Researcher: The target is a winged helix-turn-helix transcriptional regulator from Actinomycetota: MTDDALERVGTALADPTRRRILLVLLDRGAYPAELADALGAGRTNISNHLACLRGCGLVRATREGRQVRYELSSPRLAHALADLIDLELEVEQHHNDLDGRG

The starting binder is a nanobody, numbered sequentially along its chain: QVQLVESGGGLVQAGDSLRVSCAGSGFITSRNALGWFRQAPGKEREFVASILLDDITLYADSVRGRFTISRDNAESMMYLQMNSLKPEDTAVYYCAARRASRLGSFLPGVWDYWGQGTQVTVSS

Computed backbone of the complex, before any changes:
């Protein structure tokens, strides 16, 4: 499969729940129960999103007895996410301007 | 010079509740991750709770379900509501801040700004 990382990262970030999972994992590794608690989401919902993130290569899972700890798959991904968080975007004002200019 | 300043510590009995506050104009913003740490005598400073981007909250296992972290960016305040306090919660509590984009961990060494601490003592 020659899918590029850009598409996989972009797709994950567009989903609000997967984005929030990545934000937690940027801070620390976590168990699914901790993610569910932090995000106020159901455990099954979190597990489904983690499966998607793992399948796309964005997170990795380490078995610890009956629990599985998740973390970002690489330091390079962590740095990329950190840089995205620092972006300052200027949204064009005319998108909110209804005075008839266009 | 503006700094992080904790308040609200005190002496309480096991089972009581207490709220500690952190004032920090310029530091309590949406661009920073915010946290509470604590240090008992003779021990290393340990993570208690943090607020990340999008108001995601994280807690140490020992306090989950009993403590609630919150913030009010308009008032430049962060809070830690501590319920069902135990003698093991006795410590100096510190508020801390770091840029949200800094690669973080629950370790104190990655946090850039700290308050002076407020003592919380829980008697049995």

Modeller: All structures and outcomes here are computed predictions, untested by experiment.

Researcher: In the binder's CDR3, S105 grazes target D27, F106 rests on target R28, and P108 has no lasting contact. Could S to T at position 105, F to Y at 106 and P to T at 108 give a tighter hold?

Modeller: Yes, the predicted hold is tighter, and this variant becomes the reference. T105 still grazes D27 and T108 stays free, but Y106 lies against target L72 and A78, while binder L103 trades target L26 for A82. The loop may fit this nonpolar surface better, though no single mutation can take the credit.

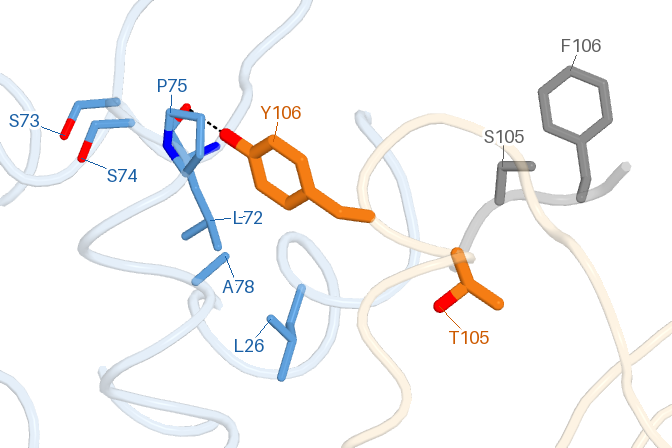
F to Y at 106 and S to T at 105 near target L26, L72 and A78, with old side chains gray, new ones orange and target residues blue. Dashes in these pictures mark polar contacts in a single prediction; the text counts only contacts that most of the models share.

Researcher: Binder L53 touches target L23 and I85, S101 touches target A82 and I85 and hydrogen-bonds to D86, and Y106 meets L72 and A78. Is it true that L to Y at position 53, S to H at 101 and Y to L at 106 would leave binding unaffected?

Modeller: No, predicted binding drops. The binder shifts: Y53 keeps the same partners, but H101 moves to target H79, L106 retains only A78, and binder L103 leaves target A78, H79 and A82. Histidine may be too bulky for the serine's place.

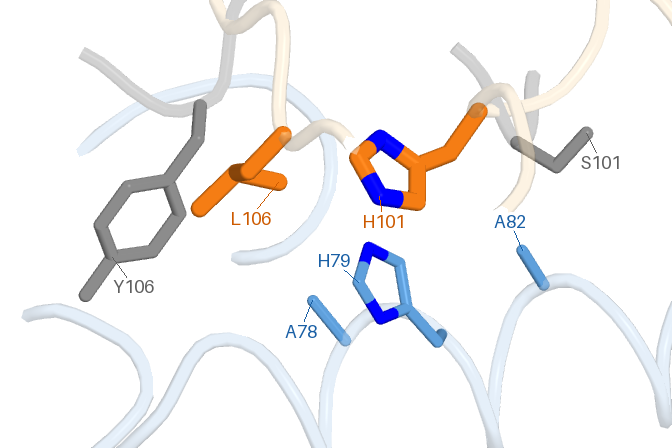
Y to L at 106 and S to H at 101, with target A78, H79 and A82.

Researcher: Binder L52 contacts target D27, L53 contacts L23 and I85, and L103 covers A78, H79 and A82. Would you expect L to I at position 52, L to F at 53 and L to A at 103 to destabilise the complex?

Modeller: Yes, it is predicted to be far less stable. I52 and F53 keep their partners, but A103 makes no lasting contact, probably because a methyl group cannot reach as far as leucine. Binder D54 also loses its bonds to target R20, with its neighbour D55 taking over the salt bridge.

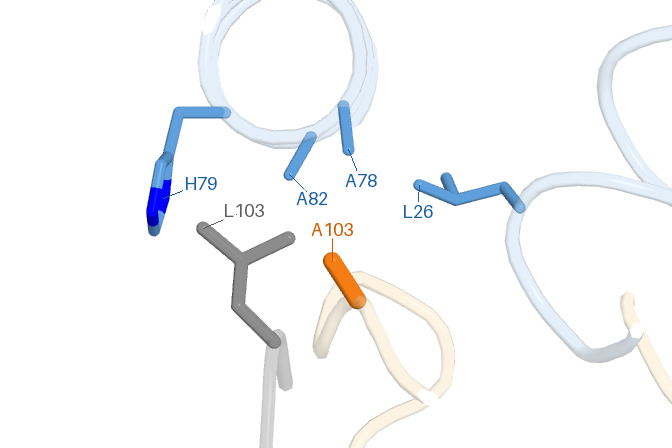
L to A at 103, with target L26, A78, H79 and A82.

Researcher: Starting from those same leucine contacts, summarise the binding consequence of L to I at position 52 with L to P at 103.

Modeller: Greatly reduced binding is predicted. The variant finds no reliable placement on the target, so there are no new contacts to explain the loss.

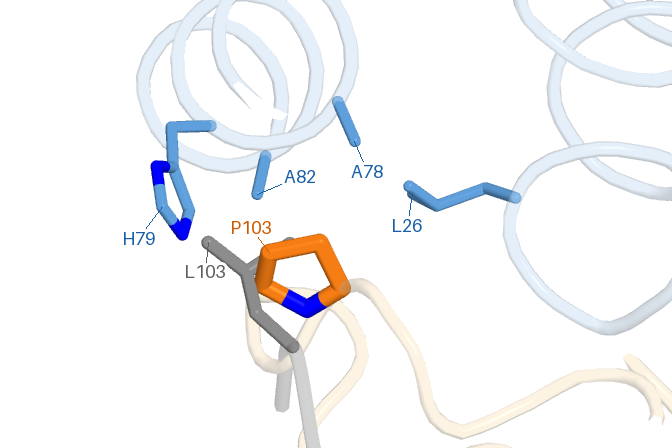
L to P at 103, with target L26, A78, H79 and A82.

Researcher: Binder D54 holds target R20 through a salt bridge and a backbone hydrogen bond. Suppose someone swapped in D to G at position 54, with L to P at 103 again replacing the leucine on A78, H79 and A82. Would that be an upgrade?

Modeller: No, a predicted downgrade. G54 keeps only the backbone bond. P103 skims target L26 and D27, and binder G104 and T105 gain hydrogen bonds to D27, but binder F47 and L58 leave target R28. The lost charge pair and packing may outweigh the new bonds.

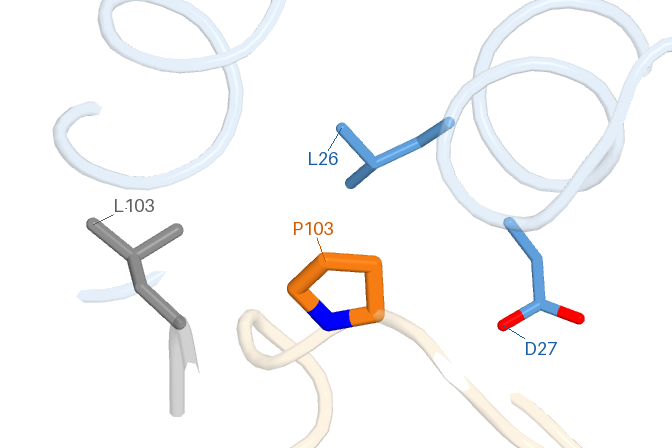
L to P at 103, with target L26 and D27.

Researcher: Binder R31, in CDR1, hydrogen-bonds to the backbone of target I85, R98 forms a salt bridge with target D27, and Y106 meets L72 and A78. Tell me whether R to I at position 31, R to L at 98 and Y to E at 106 improve affinity.

Modeller: No, predicted affinity drops sharply, and no dependable bound arrangement emerges. Removing polar links while putting a carboxylate beside a nonpolar patch could explain it, but those effects cannot be separated.

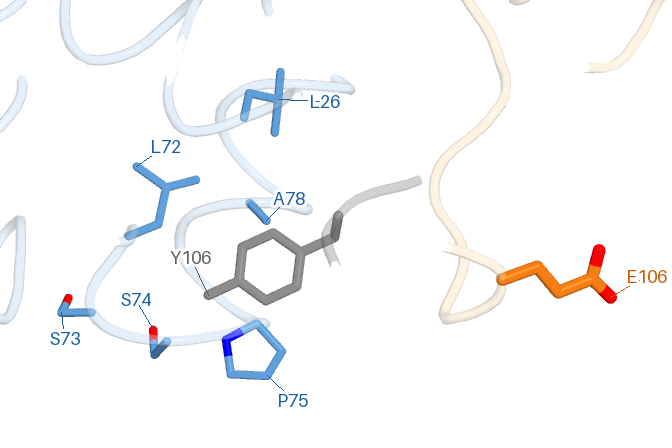
Y to E at 106, with target L26, L72, P75 and A78.

Researcher: Binder T105 brushes target D27, and Y106 lies on L72 and A78. Could T to S at position 105 and Y to F at 106 tighten the hold?

Modeller: No, the modelled hold is looser. S105 has no lasting contact, and F106 settles on target L26. Since binder T108 is retained, this suggests that T105, Y106 or both help seat the loop. The reference keeps both.

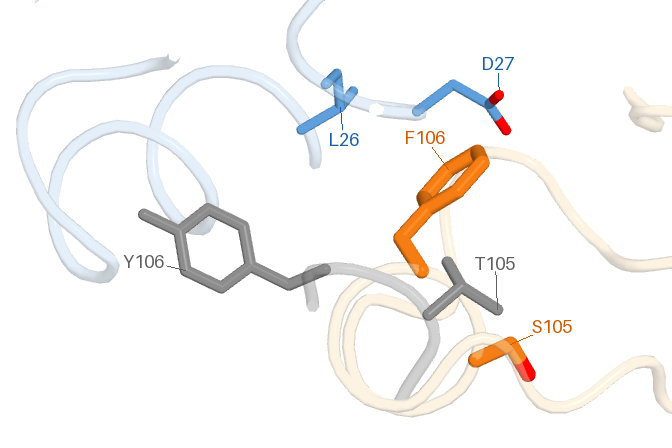
Y to F at 106 and T to S at 105, with target L26 and D27.

Researcher: In the binder's CDR2, D54 bonds to target R20, I56 nestles among target R20, L23, V24 and L39, and L58 leans on R28. Would D to P at position 54, I to H at 56 and L to K at 58 leave binding unaffected?

Modeller: No, predicted binding falls steeply, with no clear docking position. Each could contribute: proline lacks both the charge and a backbone NH, histidine brings polarity into a largely hydrophobic patch, and lysine puts positive charge near an arginine.

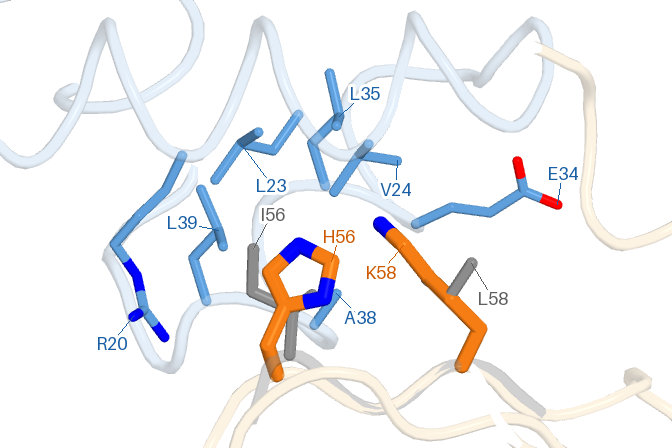
I to H at 56 and L to K at 58, with target R20, L23, V24 and L39.

Researcher: Binder D54 pairs with target R20, while S101 sits against A82 and I85 and bonds to D86. Would you expect D to E at position 54 and S to E at 101 to destabilise the complex?

Modeller: Yes, destabilisation is predicted. E54 touches target L23 instead of bonding to R20, and E101 disengages, although binder R31 gains a salt bridge to D86. The longer side chain at 54 may misplace its charge, and D86 may repel a glutamate at 101.

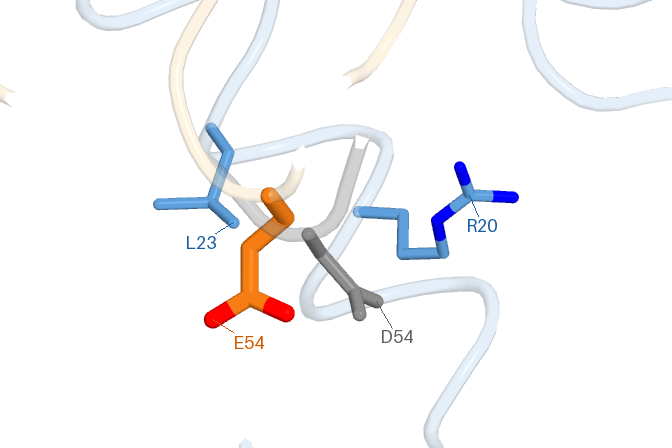
D to E at 54, with target R20 and L23.

Researcher: Binder I56 fills the patch around target L23 and V24, binder A100 grazes L26, and S101 meets A82, I85 and D86. Summarise the consequence of I to H at position 56, A to I at 100 and S to I at 101.

Modeller: Much weaker predicted binding, without a trustworthy bound structure. Histidine may suit that patch poorly, while the isoleucines could crowd CDR3, which also loses the hydroxyl that bonds to D86.

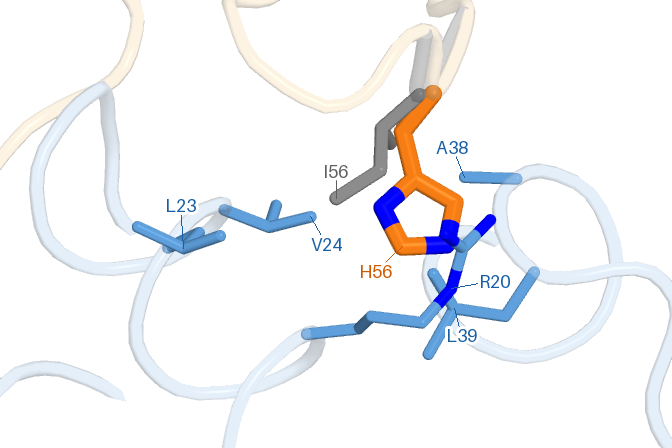
I to H at 56, with target R20, L23, V24, A38 and L39.

Researcher: Suppose the binder takes I to K at position 56, in that same patch, and L to Q at 58, where leucine rests on target R28. Is that an upgrade?

Modeller: No, a large predicted downgrade, and the binder's placement becomes uncertain. Burying lysine's charge against target L23, V24 and L39 is probably costly, though the glutamine may share the blame.

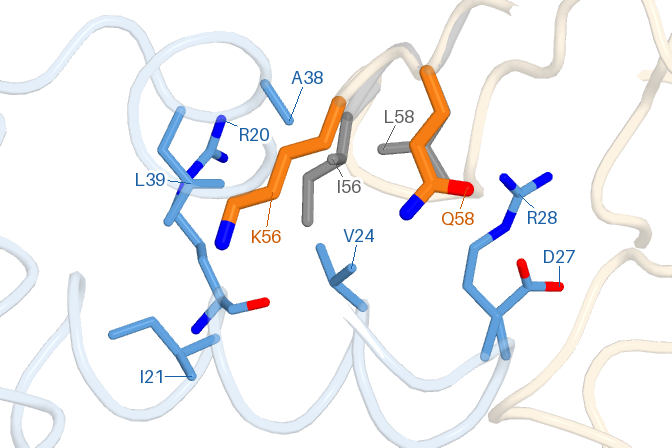
I to K at 56 and L to Q at 58, with target R20, V24, R28 and L39.

Researcher: Binder R31 bonds to target I85's backbone, S101 meets A82, I85 and D86, and Y106 covers L72 and A78. Do R to Y at position 31, S to M at 101 and Y to I at 106 improve affinity?

Modeller: No, predicted affinity drops and the binder shifts. Y31 has no regular partner, M101 touches A78 and A82 without bonding to D86, and I106 only brushes target P75. Lost hydrogen bonds and extra bulk at 101 may unseat the loops.

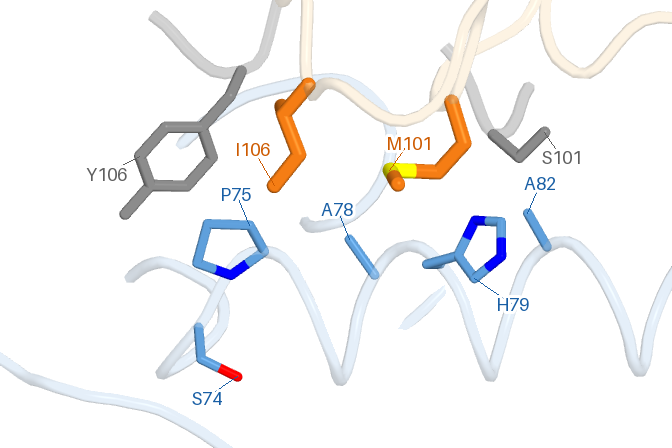
S to M at 101 and Y to I at 106, with target P75, A78, H79 and A82.

Researcher: Binder A33, in CDR1, has no regular partner, and T57, in CDR2, skims target A38. Could A to N at position 33 and T to A at 57 give a tighter hold?

Modeller: Yes, the predicted hold is tighter, making this the new reference. N33 hydrogen-bonds to target D27, A57 still skims A38, and binder R31 gains a bond to the backbone of target L87. An amide reaching D27 is a plausible reason, but no variant separates the two mutations.

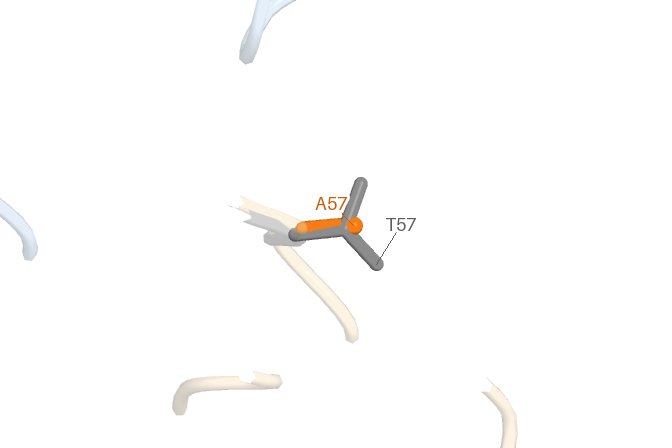
T to A at 57, with no target residue near enough to be drawn.

Researcher: Binder R31 now bonds to target L87's backbone, and L52 rests on target V24 and D27. Is it true that R to L at position 31 and L to H at 52 would leave binding unaffected?

Modeller: No, predicted binding drops greatly, with no convincing bound position. Leucine's side chain cannot make arginine's hydrogen bond, and histidine may fit poorly against V24. Either could be responsible.

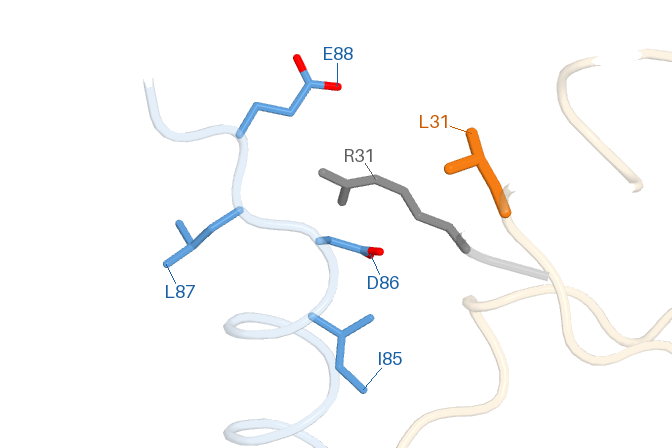
R to L at 31, with target I85, D86, L87 and E88.

Researcher: Binder L52 touches target V24 and D27, D54 pairs with R20, and G109, in CDR3, has no lasting contact. Would you expect L to I at position 52, D to G at 54 and G to E at 109 to destabilise the complex?

Modeller: Yes, the modelled complex is less stable. I52 keeps both partners and E109 stays free, but G54 only grazes R20, and binder I56 trades target L23 for A38. The missing salt bridge is a likely contributor.

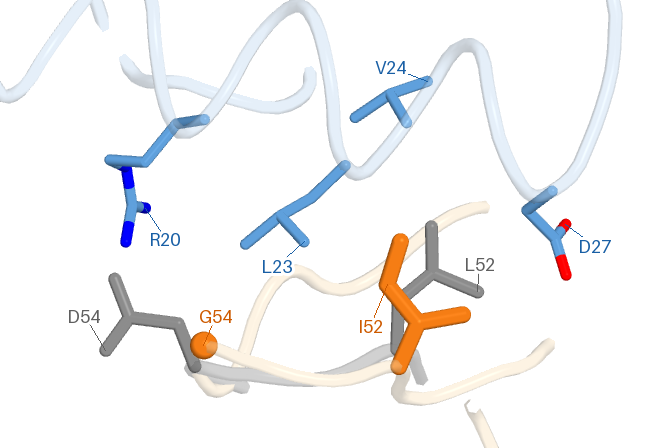
L to I at 52 and D to G at 54, with target R20, L23, V24 and D27.

Researcher: In CDR3, R98 bonds to target D27's side chain and backbone, L103 covers target A78, H79 and A82, and G109 is free. Summarise the consequence of R to V at position 98, L to P at 103 and G to E at 109.

Modeller: Greatly enhanced binding is predicted, and this becomes the reference. V98 and E109 have no regular partners, but P103 rests on target L26, and the backbones of binder G104 and T105 hydrogen-bond to D27. Proline may shape the loop around D27, with arginine's removal making room. Context evidently matters: both losing P103 variants retain R98, lack N33 and alter L52 or D54, and one forms similar bonds. No mutation earns the credit alone.

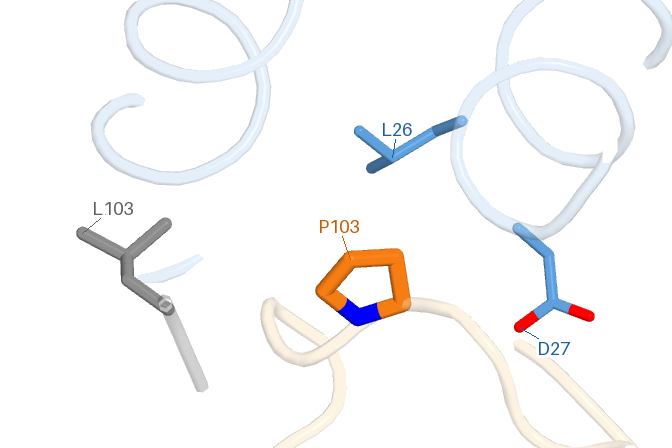
L to P at 103, with target L26 and D27.

Researcher: Which design is best overall?

Modeller: That last variant, predicted to bind far better than the start. It carries N33, A57, V98, P103, T105, Y106, T108 and E109: QVQLVESGGGLVQAGDSLRVSCAGSGFITSRNNLGWFRQAPGKEREFVASILLDDIALYADSVRGRFTISRDNAESMMYLQMNSLKPEDTAVYYCAAVRASRPGTYLTEVWDYWGQGTQVTVSS

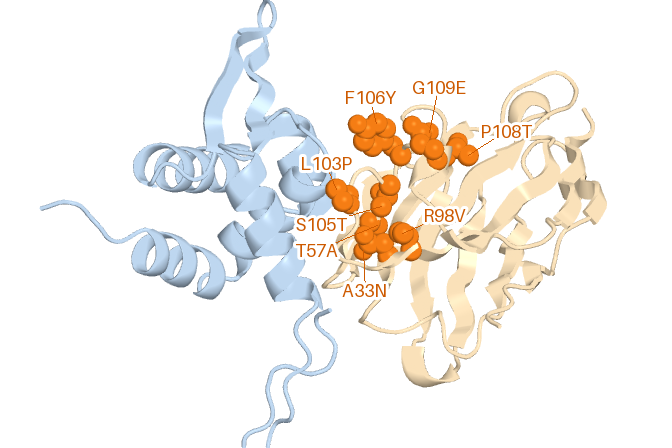
The final complex, with the target pale blue, the binder pale orange and side chains that differ from the start as orange spheres.

Researcher: What does this target want from a binder?

Modeller: The predictions favor aliphatic side chains in CDR2: I56 on target L23, V24 and L39, L53 on target L23 and I85, L52 against target D27, and L58 against target R28. Beside them, the short, acidic D54 pairs with target R20.

In CDR3, they favor a small hydroxyl side chain at 101, bonding to target D86, and, alongside V98 and E109, a proline at 103 on target L26. Binder G104 and T105 offer hydrogen bonds to D27, while aromatic Y106 ends up against R28. Binder R31 and R64 add salt bridges to target E88 and D37, respectively.

They disfavor polar or charged residues at 56, larger residues at 101, and replacing D54 or R31. Since every variant combines mutations, these preferences are inferences, and the CDR3 mutations are best kept together.